# Nanobody variants against a Flavobacteriales NUDIX hydrolase

The target is a NUDIX hydrolase from a Flavobacteriales bacterium.

Target sequence: MSQKYKVYINNQLKVVGENWKFFKSKYLLVKAAGGIVYNANNELLMIYRNNKWDLPKGKIEKGETPKQCALREVEEETGVKKLKILDNVCEKTYHTYKENGKDILKKTYWYRMYTDWNGHLTPQSNEGINIACWVNKSNQKEKIANSFNNIKDLFVNETV

Starting nanobody: QVQLQESGGGLVQAGGSLRLSCTTSGFLLGIYHMSWFRQAPGEEREFVGAISVVDGKIDYADSVEGRFTISRDNAKNTFYLQMNSLKTEDTAVYYCARIPYSKNPRDPNNPEAVWGQGTQVTVSS

Backbone model:
Amino acid sequence: MSQKYKVYINNQLKVVGENWKFFKSKYLLVKAAGGIVYNANNELLMIYRNNKWDLPKGKIEKGETPKQCALREVEEETGVKKLKILDNVCEKTYHTYKENGKDILKKTYWYRMYTDWNGHLTPQSNEGINIACWVNKSNQKEKIANSFNNIKDLFVNETV
Amino acid sequence: QVQLQESGGGLVQAGGSLRLSCTTSGFLLGIYHMSWFRQAPGEEREFVGAISVVDGKIDYADSVEGRFTISRDNAKNTFYLQMNSLKTEDTAVYYCARIPYSKNPRDPNNPEAVWGQGTQVTVSS
């Protein structure tokens, strides 16, 4: 039984099965990690970048585990502090983009996180992040709907 | 849509043991308590115990403390209720519920709670 991979190309779903190695060989693989972060009021930490709502994430650096990267990048991009990873289990997403003439396949590890820190968020504007905010439960659906499809997939709670 | 499913109920003699399981059908997002409640016919739902997803703190109803144990298997998205030294008054339908962390895990009437369908536990004398 072959494993299937969901990959977003230009925000459109492509499912790749038994040709996964060949598919990957067309791209430069970049690994990233990020956080699905809630506070005690179940507000979701979101950023606004590239005219879309997004979750904080960044590229994994040499010698860094995905968990270490996720904690570092969430703090760097939003100014949030006292992050705690809730679970060793992570979600993984794949999407492609072009950078400096290269076709990139980005694999992103997503960790669920909690913080009880209540300070002011500081979006990392030199990375193009215009807003960092806590999104209350009633507004989460709307903002997630205005995000890339690989982000929307993290919030699908349906059995198919 | 997240669904909770209880299993492990059945018929057991007084003094016996049962282990109930609560599993989720999807990726469980947010910060929550996982609570166990029970309901005998004609009665209101009664709090049994809860575990916080944040710090793992466990709270038990007085009537079951020392006899029931709550635990969690993160890898399987599963929460357990181990019931020992069962009494006939433990006979009820047992429910698991996800309750927002900011809310009281003992409150069966929280409109934001997500409920399972329940599993029958019958303790015979």
């Amino acid at each position: 039984m072959s494993q299937k991979y969901k990959v977003y190309i230009n925000n459109q779903l492509k499912v790749v099965g038994e040709n996964w190695k060949f598919f990957k060989s067309k791209y430069l693989l970049v690994k990233a990690a990020g956080g699905i972060v809630y506070n005690a009021n179940n507000e979701l930490l979101m950023i606004y970048r590239n005219n879309k709502w997004d979750l904080p994430k960044g590229k994994i650096e040499k010698g860094e585990t995905p968990k270490q990267c996720a904690l570092r990048e969430v703090e760097e991009e939003t100014g949030v502090k006292k992050l705690k990873i809730l679970d060793n289990v992570c979600e993984k997403t794949y999407h492609t983009y072009k950078e400096n003439g290269k076709d990139i396949l980005k694999k992103t590890y997503w960790y669920r996180m909690y913080t009880d820190w209540n300070g002011h968020l500081t979006p990392q504007s030199n990375e193009g992040i215009n807003i960092a905010c806590w999104v209350n439960k009633s507004n989460q659906k709307e903002k997630i709907a205005n995000s890339f499809n690989n982000i929307k997939d993290l919030f699908v709670n349906e059995t198919v | 849509q997240v669904q909770l499913q209880e299993s492990g109920g059945g018929l057991v003699q007084a003094g016996g043991s049962l282990r109930l399981s609560c599993t989720t059908s999807g990726f469980l997002l947010g910060i929550y308590h996982m609570s166990w409640f029970r309901q005998a016919p004609g009665e209101e739902r009664e709090f049994v115990g809860a575990i916080s997803v944040v710090d793992g703190k466990i709270d038990y109803a007085d009537s079951v403390e020392g006899r029931f144990t709550i635990s969690r298997d993160n890898a399987k998205n599963t929460f357990y209720l181990q019931m020992n030294s069962l009494k006939t008054e433990d006979t009820a339908v047992y429910y698991c519920a996800r309750i927002p962390y900011s809310k009281n895990p003992r409150d069966p009437n929280n409109p934001e709670a997500v409920w399972g369908q329940g599993t029958q536990v019958t303790v015979s004398s």

All structures and binding outcomes here come from computed predictions, not measurements.

## Variant 1

Problem: In the binder's CDR2, Val54 rests against target Tyr114 and makes a backbone hydrogen bond to target Lys84. What does tyrosine in place of Val54 do?

Solution: Predicted affinity is far lower, and no reliable pose emerges. The ring may be too bulky here.

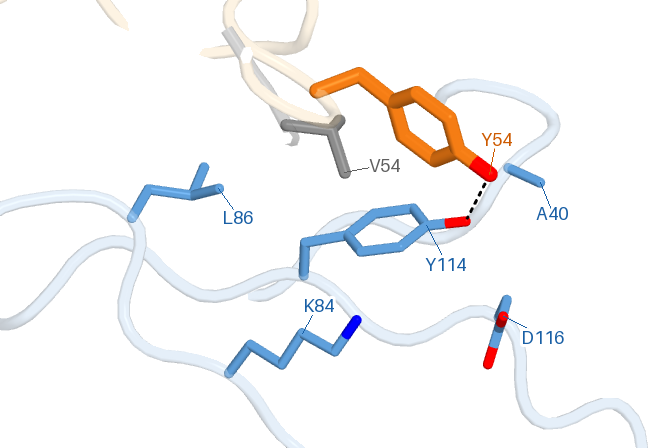
Tyrosine (orange) in place of Val54 (gray), with target residues including Lys84 and Tyr114 in blue. In every panel, a dashed line is a polar contact in that particular model; only those that persist from model to model count as bonds in the text.

## Variant 2

Problem: CDR3's Pro100 only grazes target Asn42. How does serine in place of Pro100 fare?

Solution: The mutation is predicted to be deleterious, leaving the pose uncertain. Proline's rigidity may help shape the loop.

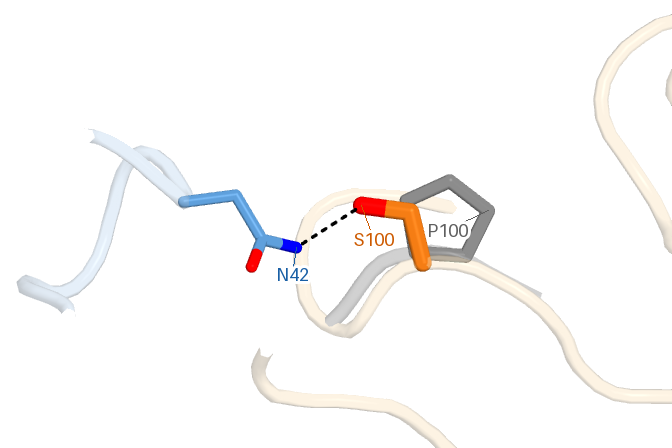
Serine in place of Pro100, near target Asn42.

## Variant 3

Problem: CDR3's Ser102 scarcely reaches target Ala40 and Asn41. What about asparagine in place of Ser102?

Solution: It is predicted to be neutral. Asparagine's contacts are equally faint, although binder Phe27 now meets target Ile36.

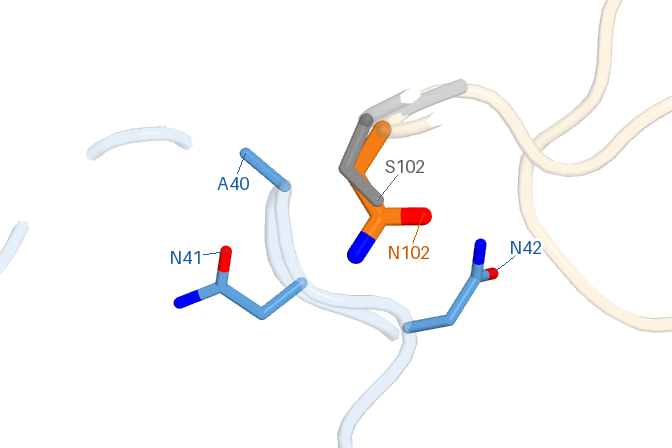
Asparagine in place of Ser102, near target Ala40 and Asn41.

## Variant 4

Problem: CDR1's Ile31 contacts target Tyr38 and Tyr114, with a backbone hydrogen bond to target Asn42. What follows from leucine in place of Ile31?

Solution: The modelled interface deteriorates, and the binder cannot be placed reliably. These residues are isomers, so branching probably matters.

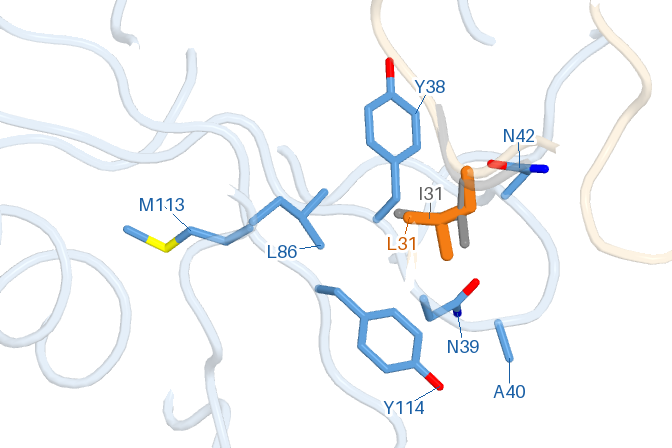
Leucine in place of Ile31, near target Tyr38 and Tyr114.

## Variant 5

Problem: Binder Ser102 only brushes target Ala40 and Asn41. How does arginine in place of Ser102 compare?

Solution: Predicted affinity is higher, making this the current lead. Arginine lies against both residues and hydrogen-bonds to Asn41, probably thanks to its longer reach.

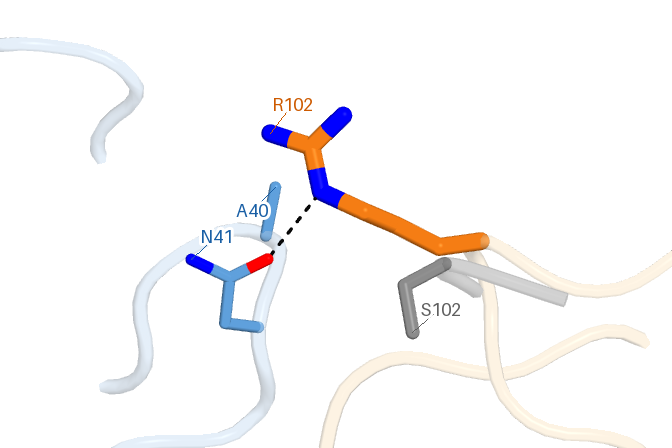
Arginine in place of Ser102, near target Ala40 and Asn41.

## Variant 6

Problem: CDR1's Tyr32 has little contact with target Arg112. What does aspartate in place of Tyr32 do?

Solution: It is predicted to be strongly deleterious, with no dependable pose. So faint a contact cannot explain this; the ring may support the binder's own loops.

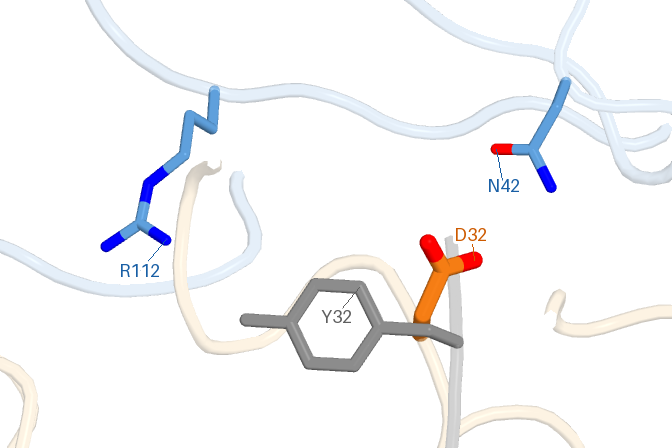
Aspartate in place of Tyr32, overlaid on the earlier pose near target Asn42 and Arg112.

## Variant 7

Problem: Binder Ile31 contacts target Tyr38, Asn42 and Tyr114, while binder Arg102 engages target Ala40 and Asn41. What about arginine in place of Ile31 with threonine in place of Arg102?

Solution: The modelled interface deteriorates sharply, and the pose is unresolved. Either mutation could be responsible.

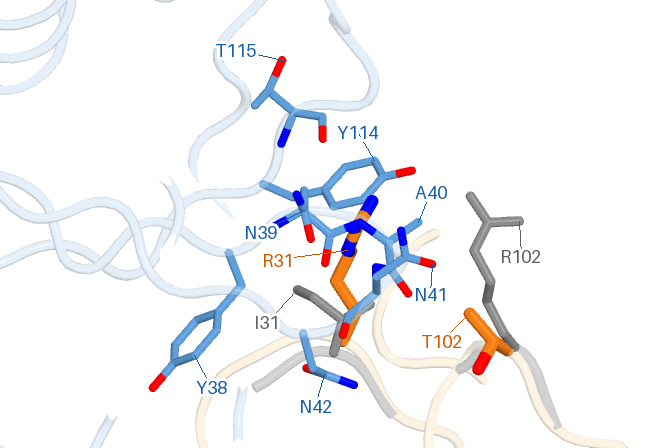
Arginine in place of Ile31 and threonine in place of Arg102, overlaid on the earlier pose near target Tyr38 and Asn41.

## Variant 8

Problem: CDR3's Tyr101 leans on target Ala40. How does leucine in place of Tyr101 fare?

Solution: Predicted affinity is lower. Leucine loses that contact and only skims target Asn42, suggesting that a flat ring fits better.

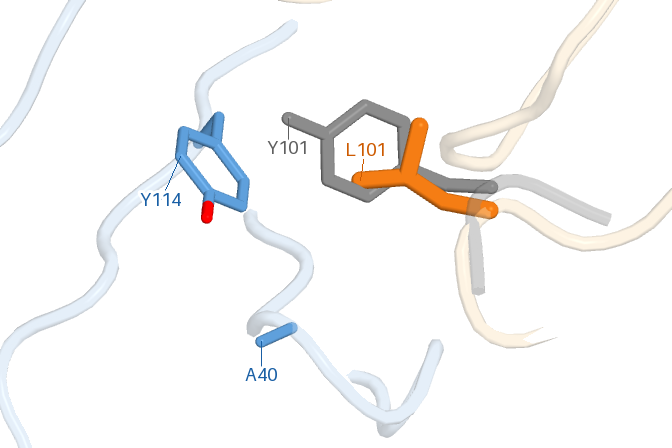
Leucine in place of Tyr101, near target Ala40 and Tyr114.

## Variant 9

Problem: CDR1's Phe27 lies against target Glu91 and Arg112, and binder Arg102 against target Ala40 and Asn41. What follows from arginine in place of Phe27 with lysine in place of Arg102?

Solution: The modelled interface improves, and this becomes the current lead. Arg27 forms a salt bridge with target Glu91, Lys102 preserves arginine's contacts, and binder Leu29 loses target Ile36. The charge pairing plausibly explains the gain, though neither mutation is tested alone.

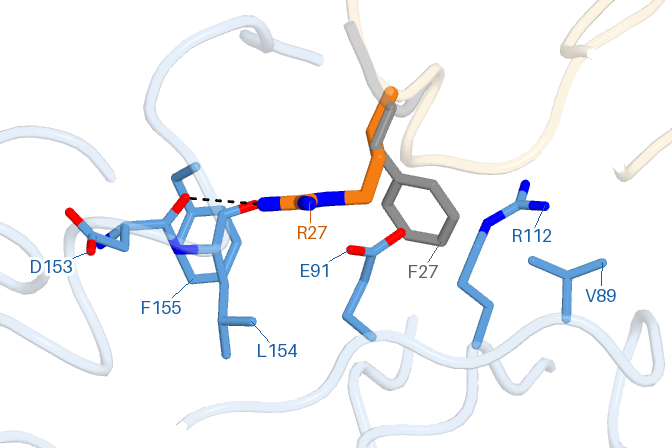
Arginine in place of Phe27, near target Glu91 and Arg112.

## Variant 10

Problem: Binder Val54 still contacts target Lys84 and Tyr114. What does tyrosine in place of Val54 do in the current lead?

Solution: It is predicted to be deleterious. Tyrosine gains contacts, including hydrogen bonds to target Asp116 and the target Lys82 backbone. However, the pose shifts, Arg27 loses its salt bridge and binder Leu29 leaves target Phe155. Accommodating the ring apparently costs contacts elsewhere.

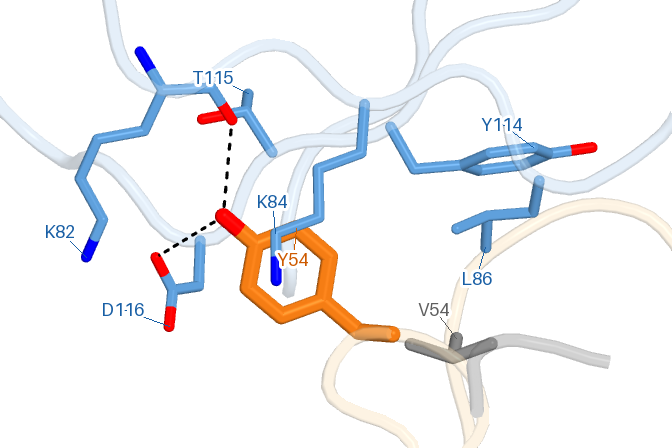
Tyrosine in place of Val54, near target Lys82, Lys84 and Asp116.

## Variant 11

Problem: Binder Arg27 pairs with target Glu91, and binder Leu28 makes a backbone hydrogen bond to target Arg112. What about phenylalanine in place of both Arg27 and Leu28?

Solution: Predicted affinity is lower. Phe27 contacts target Glu91 and Arg112 and bonds backbone to backbone with target Asn157, while Phe28 finds no stable partner. Losing the salt bridge probably contributes.

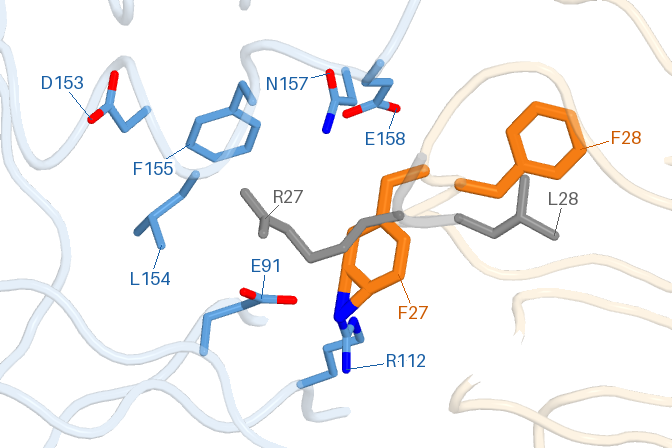
Phenylalanine in place of Arg27 and Leu28, near target Glu91 and Arg112.

## Variant 12

Problem: Binder Ile31 meets target Tyr38, Asn42 and Tyr114; binder Lys102 meets target Ala40 and Asn41. How does tyrosine in place of Ile31 with valine in place of Lys102 compare?

Solution: Predicted affinity is far lower, without a trustworthy pose. Crowding at 31, lost reach at 102, or both may be responsible.

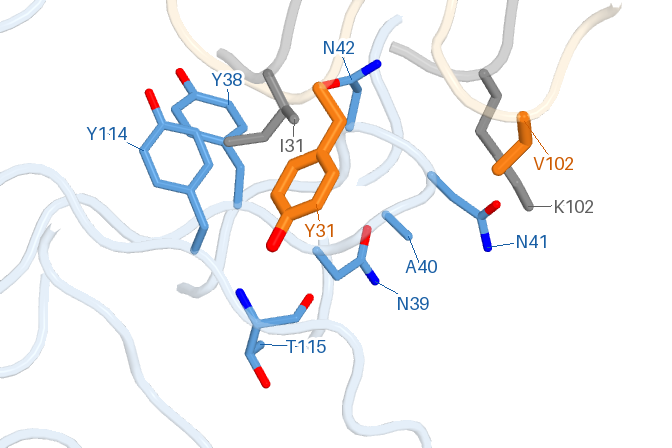
Tyrosine in place of Ile31 and valine in place of Lys102, near target Tyr38 and Asn41.

## Variant 13

Problem: Binder Val54 contacts target Lys84 and Tyr114, and CDR3's Arg98 forms a salt bridge with target Glu158. What follows from phenylalanine in place of Val54 with tyrosine in place of Arg98?

Solution: The modelled interface deteriorates greatly. Phe54 keeps Tyr114 but loses the Lys84 bond, Tyr98 trades the salt bridge for target Val160, and other contacts rearrange. Earlier results at 54 suggest that bulk there contributes.

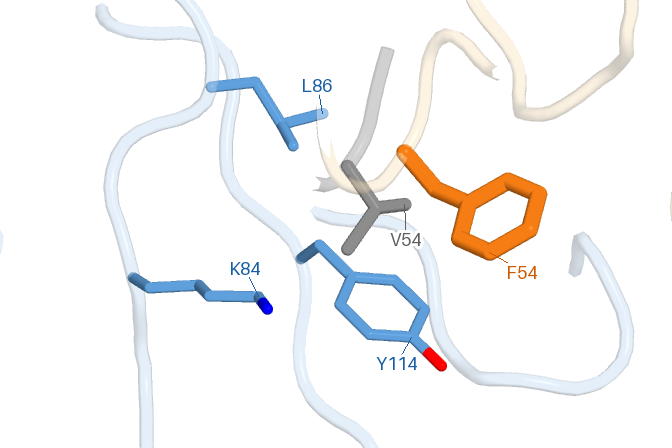
Phenylalanine in place of Val54, near target Lys84 and Tyr114.

## Variant 14

Problem: Binder Arg98 pairs with target Glu158, and binder Lys102 engages target Ala40 and Asn41. What about tyrosine in place of Arg98 with glutamine in place of Lys102?

Solution: The pair is predicted to be neutral. Tyr98 meets target Val160, while Gln102 contacts Asn41 and hydrogen-bonds to the Ala40 backbone, perhaps offsetting lost contacts. This points to Phe54 as the previous variant's likelier problem.

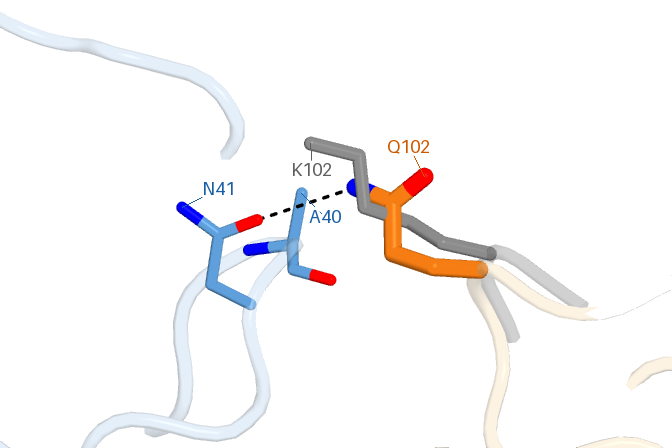
Glutamine in place of Lys102, near target Ala40 and Asn41.

## Variant 15

Problem: CDR1's Gly30 lightly touches target Tyr38, Asn42 and Arg112. How does leucine in place of Gly30 fare?

Solution: Predicted affinity is lower. Leucine contacts target Tyr38, Asn42 and Glu158 and adds a backbone hydrogen bond to target Arg112. These gains do not explain the result; the loop may need glycine's flexibility.

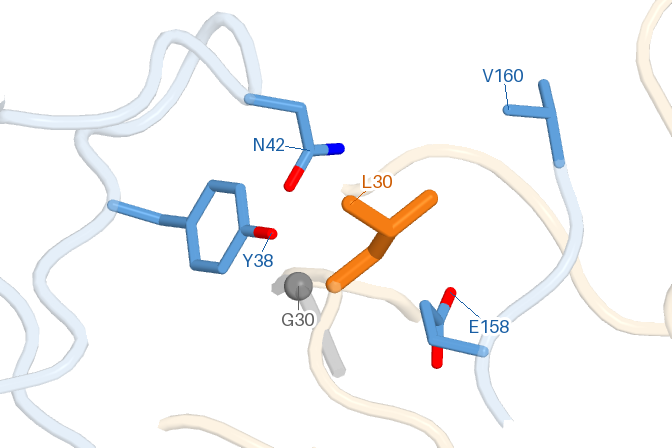
Leucine in place of Gly30, near target Tyr38, Asn42 and Glu158.

## Variant 16

Problem: Binder Ile31 sits against target Tyr38 and Tyr114 and bonds to target Asn42. What does valine in place of Ile31 do?

Solution: It is predicted to be beneficial and becomes the current lead. Valine gives up Tyr38 but keeps the other contacts, and binder Tyr101 now reaches target Tyr114. A smaller side chain that retains beta-branching may let the loops settle closer.

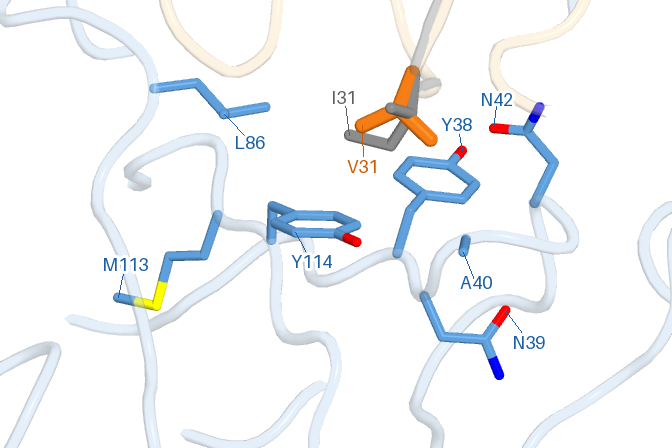
Valine in place of Ile31, near target Tyr38, Asn42 and Tyr114.

## Variant 17

Problem: CDR2's Asp55 just grazes target Lys84. What about tyrosine in place of Asp55?

Solution: The modelled interface deteriorates. Tyrosine lies against Lys84 and binder Leu28 gains a backbone bond to target Glu158, but binder Val54 loses its bond to Lys84. That loss, or removing a negative charge near lysine, may outweigh the gains.

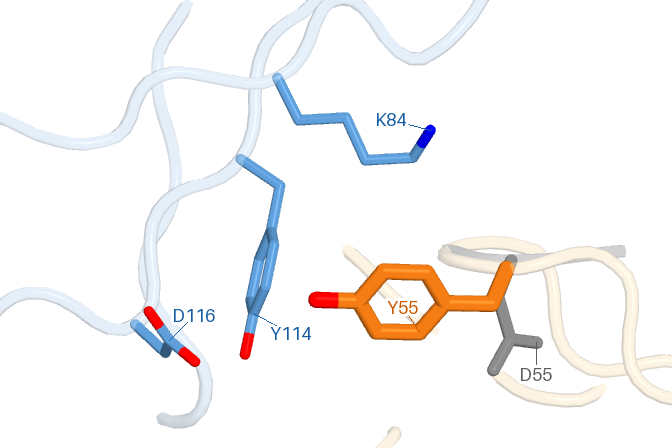
Tyrosine in place of Asp55, near target Lys84.

## Variant 18

Problem: Binder Tyr101 contacts target Ala40 and Tyr114. How does phenylalanine in place of Tyr101 compare?

Solution: Predicted affinity is essentially unchanged, and the current lead stays. Phenylalanine keeps the Ala40 contact alone, suggesting that the ring matters more than the hydroxyl.

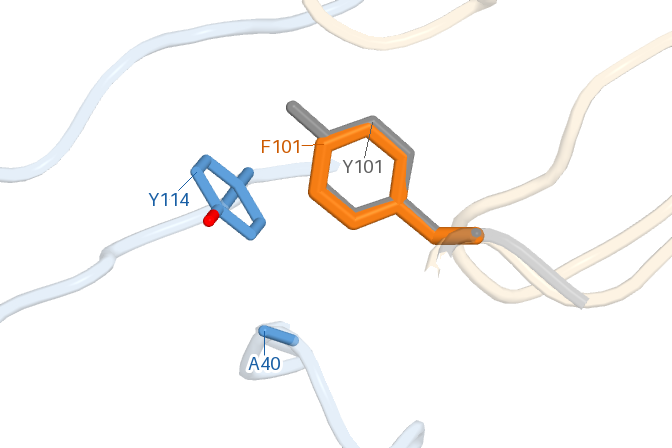
Phenylalanine in place of Tyr101, near target Ala40 and Tyr114.

## What this target wants

The best design is variant 16, carrying Arg27, Val31 and Lys102. Its modelled interface is confident and far better than the starting one.

Final sequence: QVQLQESGGGLVQAGGSLRLSCTTSGRLLGVYHMSWFRQAPGEEREFVGAISVVDGKIDYADSVEGRFTISRDNAKNTFYLQMNSLKTEDTAVYYCARIPYKKNPRDPNNPEAVWGQGTQVTVSS

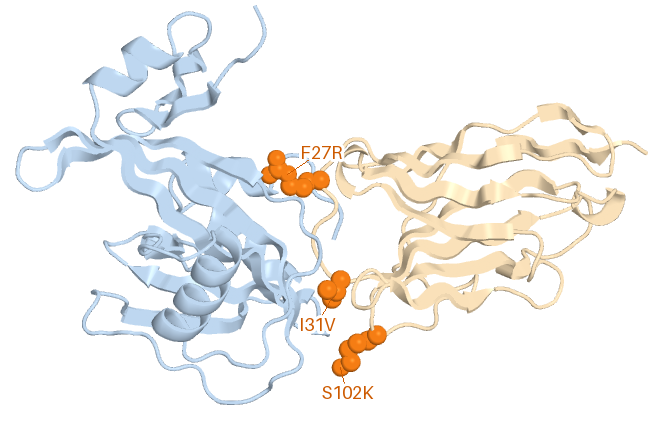
The final complex, with the target pale blue, the binder pale orange and side chains that differ from the start as orange spheres.

In CDR1, the predictions favor arginine at 27 facing target Glu91 and a small, beta-branched residue at 31 against target Tyr114. Binder Leu29, never varied, contacts target Tyr38, Arg112, Phe155 and Glu158. In CDR2 they favor compact valine at 54, beside target Lys84 and Tyr114. In CDR3 they favor an aromatic ring at 101 on target Ala40 and a long polar side chain at 102 reaching target Asn41.

The predictions disfavor aromatic rings at binder positions 54 and 55, leucine at 30, 31 or 101, serine at 100 and aspartate at 32. Large residues at 31 also look unfavorable, though they appear only alongside other mutations. Extra contacts alone do not ensure higher predicted affinity.